This site asks an antibody to grip a largely polar surface, where acidic and basic side chains, exposed backbone and a few hydrophobic groups lie across helices, strands and loops. Any polar group stripped of water needs a new partner. The target is a BlaI/MecI/CopY family transcriptional regulator from Gammaproteobacteria. Every structure and every effect on binding described here comes from computation, not experiment.

Target sequence: MSQGRRKGVLAGLTQREQQVLDILYQHGESTSTEVQQLLGNDLSNATVRTILRTLEAKGYVGHSGESSRYLYFPTKDRKLLAKKMFDKLVNTFFSGSTIDAVTTFIDQDSDRIEQAEMERLVSLIEQSKQRSKE

Starting Fv: VH: EVQLLESGGGLVQPGGSLRLSCAASGFTFSKYVMSWVRQAPGKGLEWVSAISGIDGSTYYADSVKGRFTISRDNSKNTLYLQMNSLRAEDTAVYYCVKNPGKYGPKSSVRGDSWGRGTTVTVSS VL: QSVLTQPPSVSEAPGQRVTIACSGSSSNIGLYLVSWYQQLPGKAPTLLIYYDDERPSGVSDRFSGSKSGTSASLAISGLQSEDEADYYCAAYDSILSAAVFGGGTKVTVL

Structure prediction before any mutation:
Amino acid sequence: MSQGRRKGVLAGLTQREQQVLDILYQHGESTSTEVQQLLGNDLSNATVRTILRTLEAKGYVGHSGESSRYLYFPTKDRKLLAKKMFDKLVNTFFSGSTIDAVTTFIDQDSDRIEQAEMERLVSLIEQSKQRSKE
Amino acid sequence: EVQLLESGGGLVQPGGSLRLSCAASGFTFSKYVMSWVRQAPGKGLEWVSAISGIDGSTYYADSVKGRFTISRDNSKNTLYLQMNSLRAEDTAVYYCVKNPGKYGPKSSVRGDSWGRGTTVTVSS
Amino acid sequence: QSVLTQPPSVSEAPGQRVTIACSGSSSNIGLYLVSWYQQLPGKAPTLLIYYDDERPSGVSDRFSGSKSGTSASLAISGLQSEDEADYYCAAYDSILSAAVFGGGTKVTVL
Repeated sequence: MSQGRRKGVLAGLTQREQQVLDILYQHGESTSTEVQQLLGNDLSNATVRTILRTLEAKGYVGHSGESSRYLYFPTKDRKLLAKKMFDKLVNTFFSGSTIDAVTTFIDQDSDRIEQAEMERLVSLIEQSKQRSKE
Repeated sequence: EVQLLESGGGLVQPGGSLRLSCAASGFTFSKYVMSWVRQAPGKGLEWVSAISGIDGSTYYADSVKGRFTISRDNSKNTLYLQMNSLRAEDTAVYYCVKNPGKYGPKSSVRGDSWGRGTTVTVSS
Repeated sequence: QSVLTQPPSVSEAPGQRVTIACSGSSSNIGLYLVSWYQQLPGKAPTLLIYYDDERPSGVSDRFSGSKSGTSASLAISGLQSEDEADYYCAAYDSILSAAVFGGGTKVTVL
């Protein structure tokens, strides 16, 4: 059952929490004022601080400095988070078969994949085969 | 207590390559953004590159993009700069810099510990 | 040539006050906090001021920083011979996505 959660949001985060986390990955360490400005000043600074503290309590964000000048930063490797989301998708819809997932997406999009993108994909596959021989 | 020791500089011909290393001690290396800053003879400071500790995200000055690669080995407390396609204008002292920030290049403006530098000379 | 513009040199008698200007733009000093570095002859730079006006531990209160609009200033009061050095301002630039330095100012004590 859909719970109204939007695509691209990590499990347990609201959409606003994900937006703030994305700002920190994209722009680097930031004050609450800088985050507020990057959100278009749609939220009060107090609301932005509350979101940042919630992300911190959830283990996605840390801070440095003194309370009036906190600099917030992400604490988790973005690639590992993306891999975790991908693995969940594979387990949910492809019975844990990464090959079935990749094959399905390539088959569905094969007519729209440009030659340069296809060549990049082949290169990644050859690179992976080289590592497995080691 | 913080110590940063650069090495790997030297004389190289244009188009050549060098790899700089920086051995770090006295702090938790993996937590902090590390950067390279260079200074050409008789000239000012120029930021070159930075690398985050958390996920190894990298940032480069336009003058070196595509030619230089910053990397780190957190298990060895070592920062690297691979320099390819070297040009005469890359001649400089290269400083290893510890920054107080955890992620992104902005804390490079307030690097709080600098090594003594290693000299790179690109000449035919 | 530098994104941040500094005078190439300033000089003053011992005991006096000097100021060093650093001119930037809305993409750097206008948005981001300024740092200042001191580089003694033959030495690596050391951080002198950060966050526009904060001093690291061990830096004399004779050094002070300030910012107005897109310009920053370093002041050295009670000028001493050991203050002869090159001084650099630094800020992040949002357009270049890079840290940028001023061209440096040589301070001479007369």

HC and LC mark the antibody's heavy and light chains, each numbered sequentially. At the outset, HC CDR-H3 lies against target Y25, H27, E29 and E34, with CDR-H2 near target F73 to D77 and LC CDR-L2 near target R69 and L71. Each mutant is built on the best design so far, the baseline, and compared with it.

## Mutant 1

LC Y32F likely favors complex formation, and by a wide margin. The CDR-L1 tyrosine only grazes target E34, whereas phenylalanine packs against both E34 and L38. Presumably the ring settles more easily beside the leucine without its hydroxyl. Farther away, HC Y59 gains hydrogen bonds to target R78 and the Y25 backbone, and HC P105 meets target H27, although HC K106 loses its bond to the H27 backbone. This becomes the baseline.

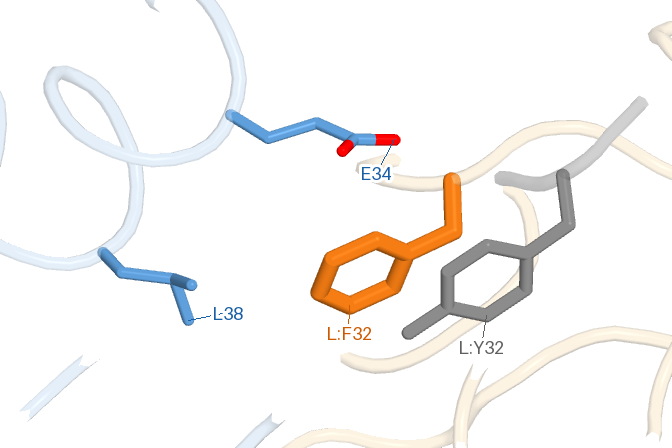
LC Y32F beside target E34 and L38, with the old side chain gray, the new one orange and target residues blue. Throughout, dashed lines are the polar contacts of just the one model drawn; the discussion ignores those that don't recur across predictions.

## Mutant 2

The binder is altered by HC G104T + HC R110Y + LC F32I, and its predicted grip is greatly loosened. No reliable pose emerges. In the baseline, HC G104 sits by target G28, HC R110 forms a salt bridge with target E29, and LC F32 supplies the new packing. Crowding, lost charge or the missing ring could each contribute. The baseline stays.

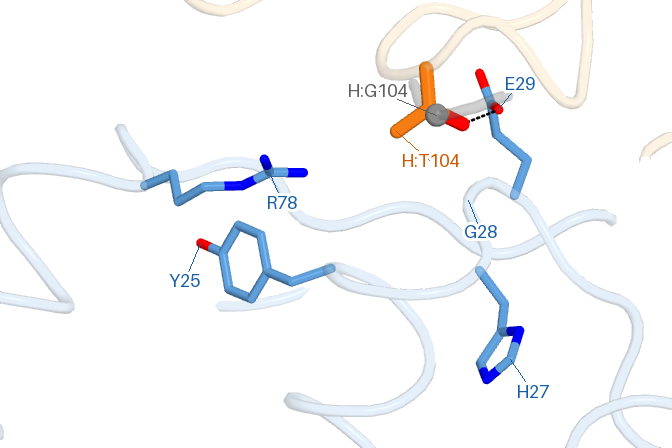
HC G104T near target H27, G28 and E29.

## Mutant 3

With HC S107T + LC Y92F in place, predicted binding falls sharply. HC 107 just brushes target E29 either way. LC Y92, in CDR-L3, both packs on and hydrogen-bonds to target H27, while phenylalanine holds no steady contact. The HC Y59 bonds and HC P105 packing also go, despite added contacts from LC Y51. I suspect the missing hydroxyl, though it is not tested alone. Neither mutation is kept.

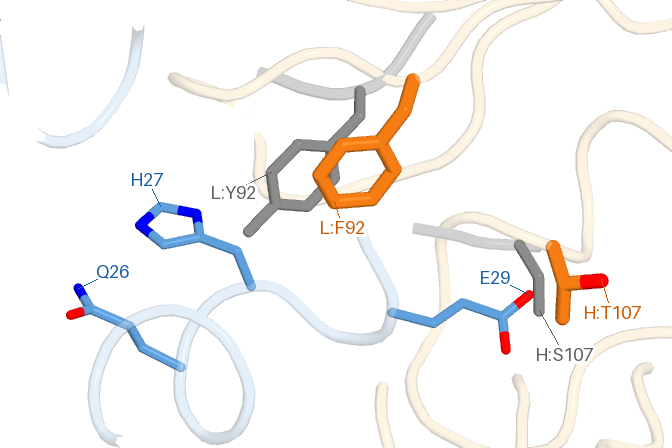
LC Y92F and HC S107T with target Q26, H27 and E29.

## Mutant 4

Given HC Y59L + HC P105Y, the model would expect much diminished binding, and it cannot place the antibody with confidence. Leucine cannot make the hydrogen bonds HC Y59 offers target Y25 and R78. Replacing the proline, meanwhile, puts a bulky ring by target H27 and relaxes the loop backbone. Either could be responsible, and both are dropped.

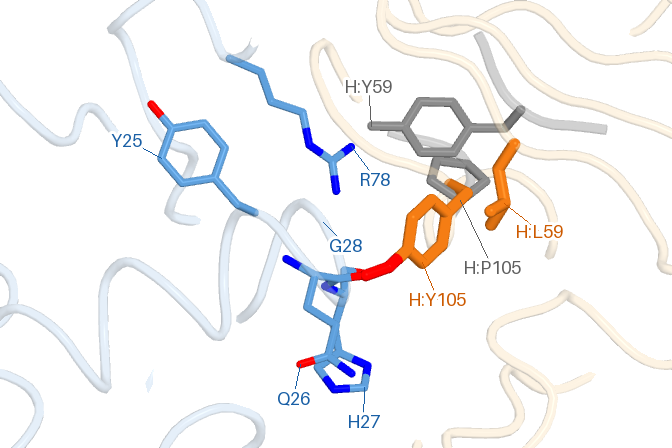
HC P105Y and HC Y59L around target Y25, H27 and R78.

## Mutant 5

Let's talk about HC G101V + HC Y103W. The pair is predicted to hurt binding badly, leaving no dependable pose. Baseline HC G101 lies at the edge of target E29, and HC Y103 packs on target Y25 and P74 while pairing backbone to backbone with E29. Both substitutions add bulk, perhaps more than this stretch can hold. The baseline stands.

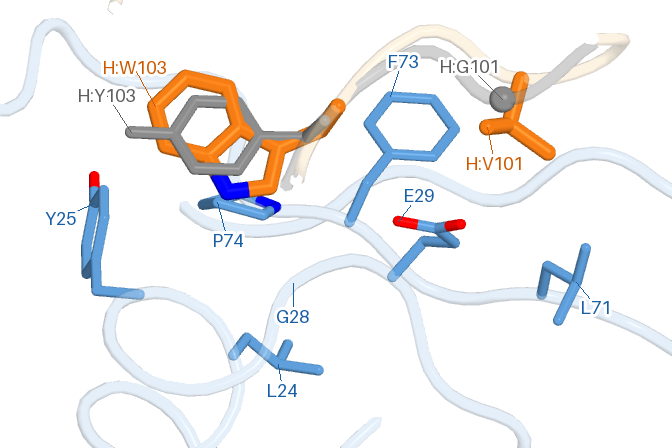
HC Y103W and HC G101V near target Y25, E29 and P74.

## Mutant 6

HC K106Q likely leaves complex formation about unaffected. Glutamine gives up lysine's salt bridge with target E34 but keeps the hydrogen bonds to target S30 and the E29 backbone. That suggests the charge adds little here. Without a gain, the baseline keeps lysine.

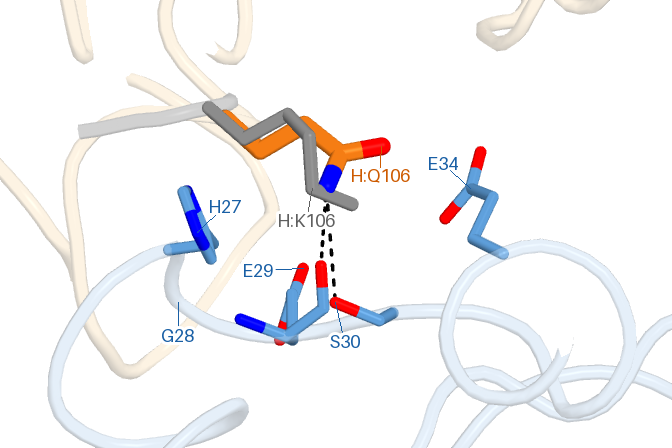
HC K106Q beside target E29, S30 and E34.

## Mutant 7

The binder is altered by HC Y103F + HC K106Y + LC F32Y, and its modelled grip is much weakened, with no trustworthy pose. The LC mutation undoes the earlier gain at target L38. In addition, HC 103 loses its hydroxyl and a rigid ring replaces the flexible lysine serving target E29, S30 and E34. Their shares cannot be separated, and none is retained.

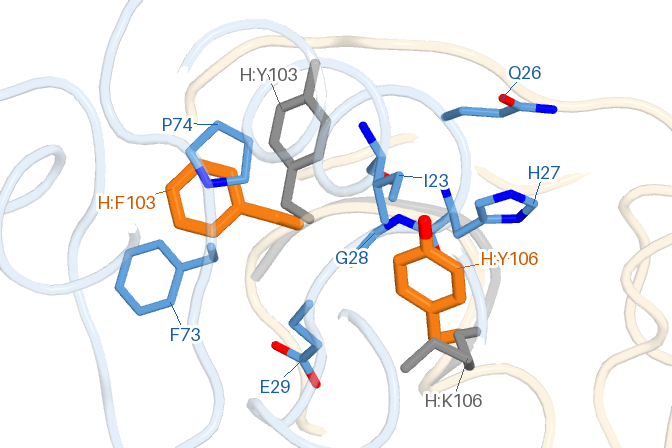
HC K106Y and HC Y103F laid onto the baseline pose, near target H27, E29 and P74.

## Mutant 8

With LC L33I + LC S94G + LC S97K in place, predicted binding stays roughly level. All the original residues make only glancing contact. LC I33 has no steady partner, LC G94 still skims target H27, and LC K97 packs on that histidine, while HC Y59 loses its bond to target R78. These peripheral positions seem tolerant, or small effects cancel. The baseline is unchanged.

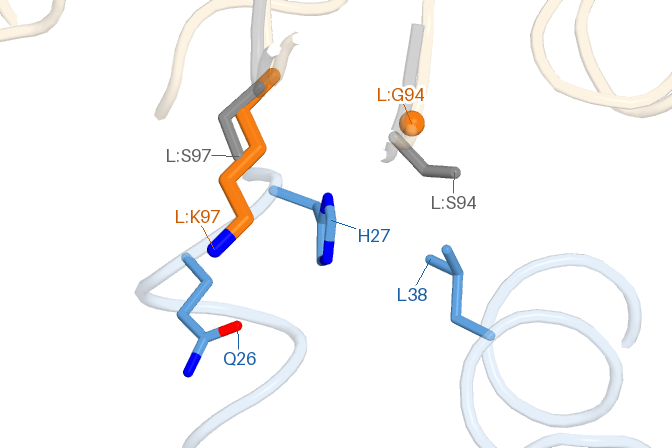
LC S97K and LC S94G by target Q26, H27 and L38.

## Mutant 9

Given LC F32W, the model would expect diminished binding. Tryptophan packs on target E34 and L38 just as phenylalanine does, so the contacts do not explain the drop. Since tyrosine also fares worse, the spot may suit a compact ring without a polar group. Phenylalanine stays.

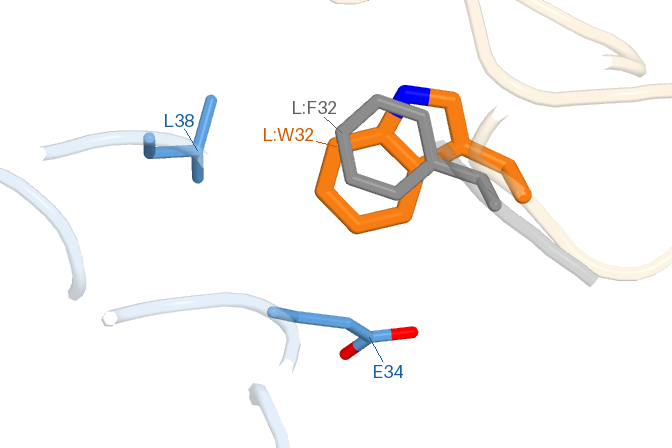
LC F32W against target E34 and L38.

## Mutant 10

Now take HC Y59E, which is predicted to hurt binding. Glutamate forms a salt bridge with target R78, and HC Y103 also bonds to that arginine. However, the hydrogen bond to the target Y25 backbone disappears, as does HC P105 packing on target H27. The ion pair apparently cannot replace a tyrosine that spans Y25 and R78, so tyrosine remains.

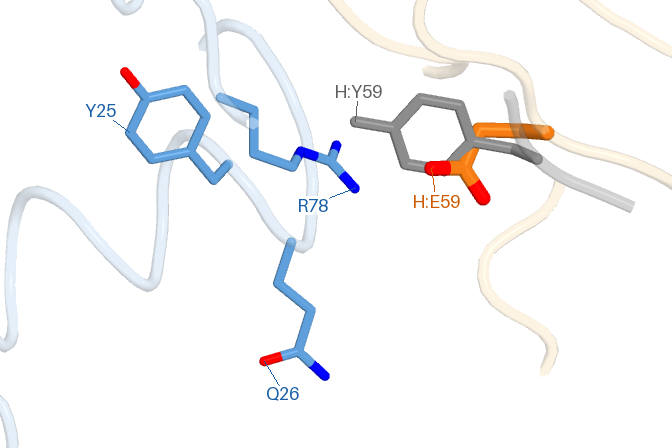
HC Y59E with target Y25, Q26 and R78.

## Mutant 11

LC L31I + LC L33D likely favors complex formation. Isoleucine packs on target Q37 as leucine did, and aspartate brings a like charge near target E34. HC R110 loses its salt bridge with target E29, and HC K106 exchanges its hydrogen bond to target S30 for packing. These contacts offer no clear reason for the gain, and neither mutation can claim it alone. Both enter the baseline.

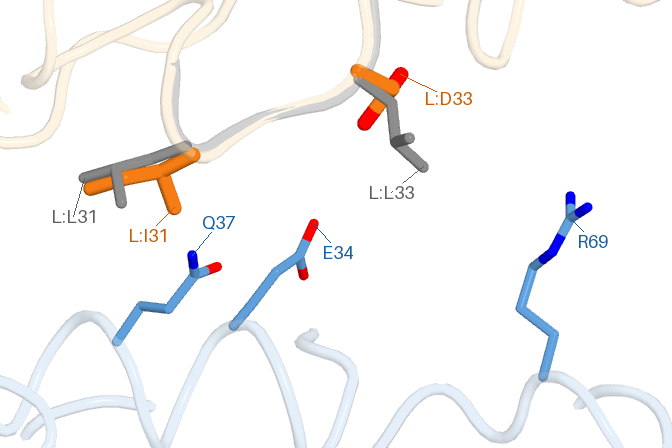
LC L31I and LC L33D near target E34, Q37 and R69.

## Mutant 12

The binder is altered by HC I54T + HC K106Q + HC V109A, and its predicted grip tightens. HC Q106 hydrogen-bonds to target S30, E34 and the E29 backbone, and its own backbone pairs with that of target H27. HC 54 and HC K102 both let go of target F73, while HC 109 has no steady contact before or after. Elsewhere, HC Y59 packs on target R78, LC I31 reaches target E34, and the LC G30 backbone bonds to target Q37. The richer polar network may help, but HC K106Q alone was neutral earlier, so the credit belongs to the combination in this background. It becomes the baseline.

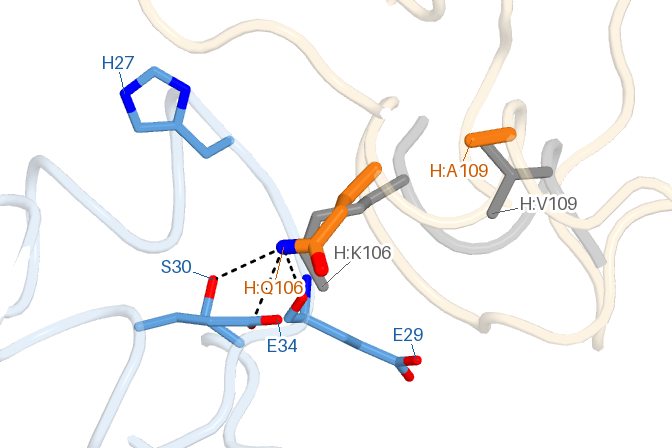
HC K106Q and HC V109A with target H27, E29, S30 and E34.

## Mutant 13

With HC G104Q + LC Y92F + LC S94T in place, predicted binding falls steeply and the pose becomes uncertain. The mutant adds a side chain by target G28, removes the hydroxyl from the tyrosine bonding to target H27, and branches a peripheral serine. The first two echo earlier losses, but nothing is isolated. All are discarded.

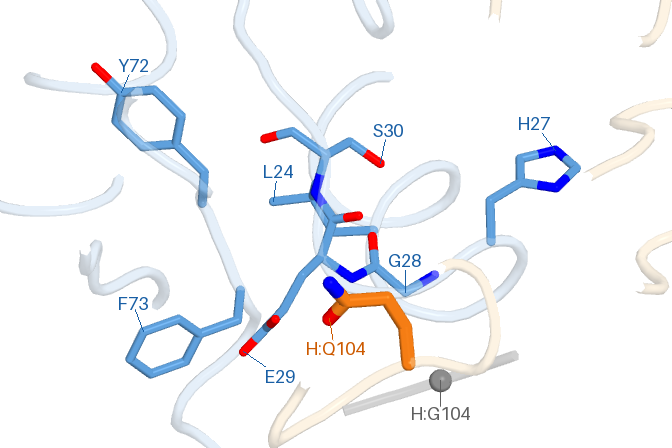
HC G104Q laid onto the baseline pose, near target H27, G28 and E29.

## Mutant 14

Given HC G104R, the model would expect severely diminished binding, again without a credible pose. This time the glycine is changed alone, and nearby target E29 does not rescue a positive charge. Together with the threonine and glutamine mutants, this suggests that there is no room beside target G28, or that the loop needs glycine's backbone freedom. Glycine stays.

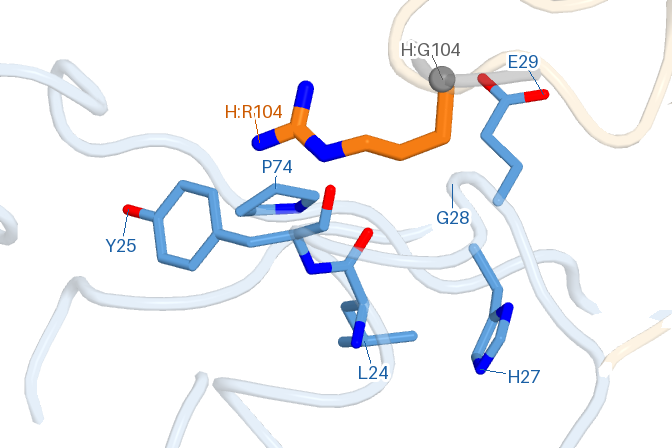
HC G104R laid onto the baseline pose, near target Y25, G28 and E29.

## Mutant 15

Consider HC G101S + LC S94T, a pair predicted to hurt binding considerably. Locally both gain contacts: HC S101 packs on target E29, and LC T94 bonds to target H27 and packs on L38. Yet the LC G30 bond to target Q37 is lost, along with LC I31 packing on target E34 and HC Y59 packing on target R78. The added bulk may nudge the antibody out of register. The baseline holds.

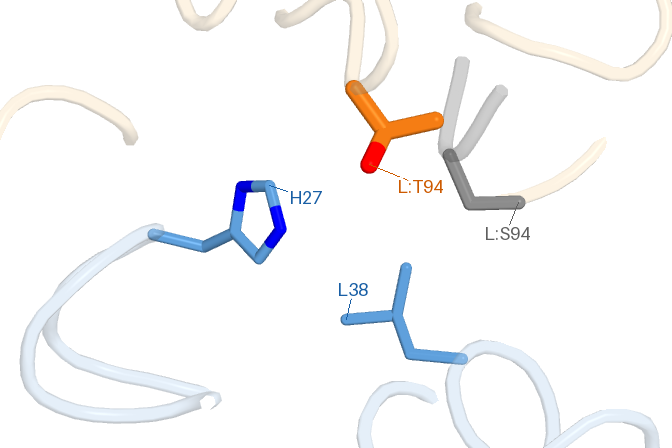
LC S94T beside target H27 and L38.

## Mutant 16

HC Y103L + LC Y51I likely disfavors complex formation strongly. Leucine still reaches target P74 but loses target Y25 and the backbone pairing with E29. LC 51 packs on target R69 either way. HC D55 also releases target D77 and R78, and LC G30 releases target Q37. The local losses point toward HC 103, although the LC mutation may contribute. Neither is kept.

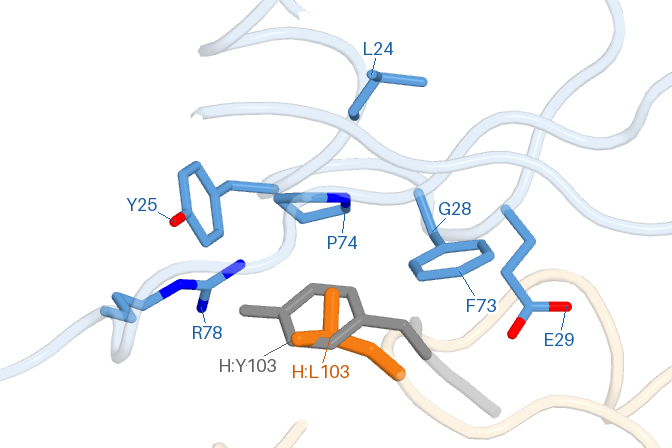
HC Y103L among target Y25, E29, F73 and P74.

## What the target wants

The best design is mutant 12, which carries HC I54T + HC K106Q + HC V109A + LC L31I + LC Y32F + LC L33D. It has a confidently modelled interface and is predicted to bind far better than the starting antibody.

Final Fv: VH: EVQLLESGGGLVQPGGSLRLSCAASGFTFSKYVMSWVRQAPGKGLEWVSAISGTDGSTYYADSVKGRFTISRDNSKNTLYLQMNSLRAEDTAVYYCVKNPGKYGPQSSARGDSWGRGTTVTVSS VL: QSVLTQPPSVSEAPGQRVTIACSGSSSNIGIFDVSWYQQLPGKAPTLLIYYDDERPSGVSDRFSGSKSGTSASLAISGLQSEDEADYYCAAYDSILSAAVFGGGTKVTVL

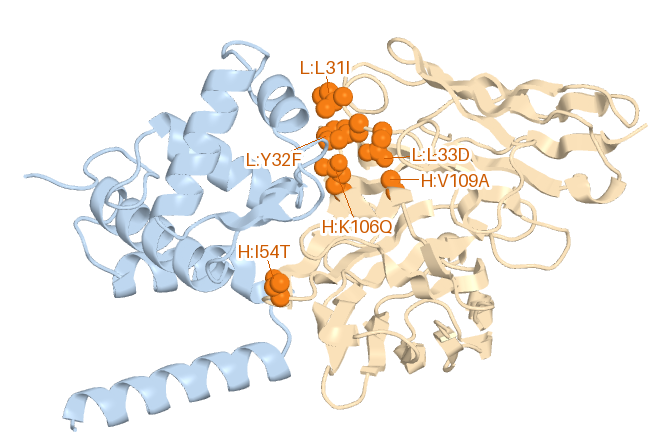
The final complex, with the target pale blue, the binder pale orange and side chains that differ from the start as orange spheres.

The predictions favor a CDR-H3 that follows the target backbone from H27 to E29. That means tyrosine at HC 103 against target Y25 and P74, proline at HC 105 against target H27, and a flexible hydrogen-bonding residue, glutamine or lysine, at HC 106. Glycine is favored at HC 104 and, less certainly, at HC 101. Around this loop, they favor tyrosine at HC 59 linking target Y25 and R78, tyrosine at LC 92 bonding to target H27, and phenylalanine at LC 32 against target E34 and L38, with an aliphatic neighbor at LC 31 on target Q37. The support for HC 101, 103 and 105 and for LC 92 comes only from combined mutations.

The predictions argue against adding bulk at the CDR-H3 glycines, enlarging the LC 32 ring or giving it a hydroxyl, and trading HC Y59 for an ion pair. Although the site is rich in charge, the best design does without the starting salt bridges to target E29 and E34, and relies mainly on hydrogen bonds and close packing.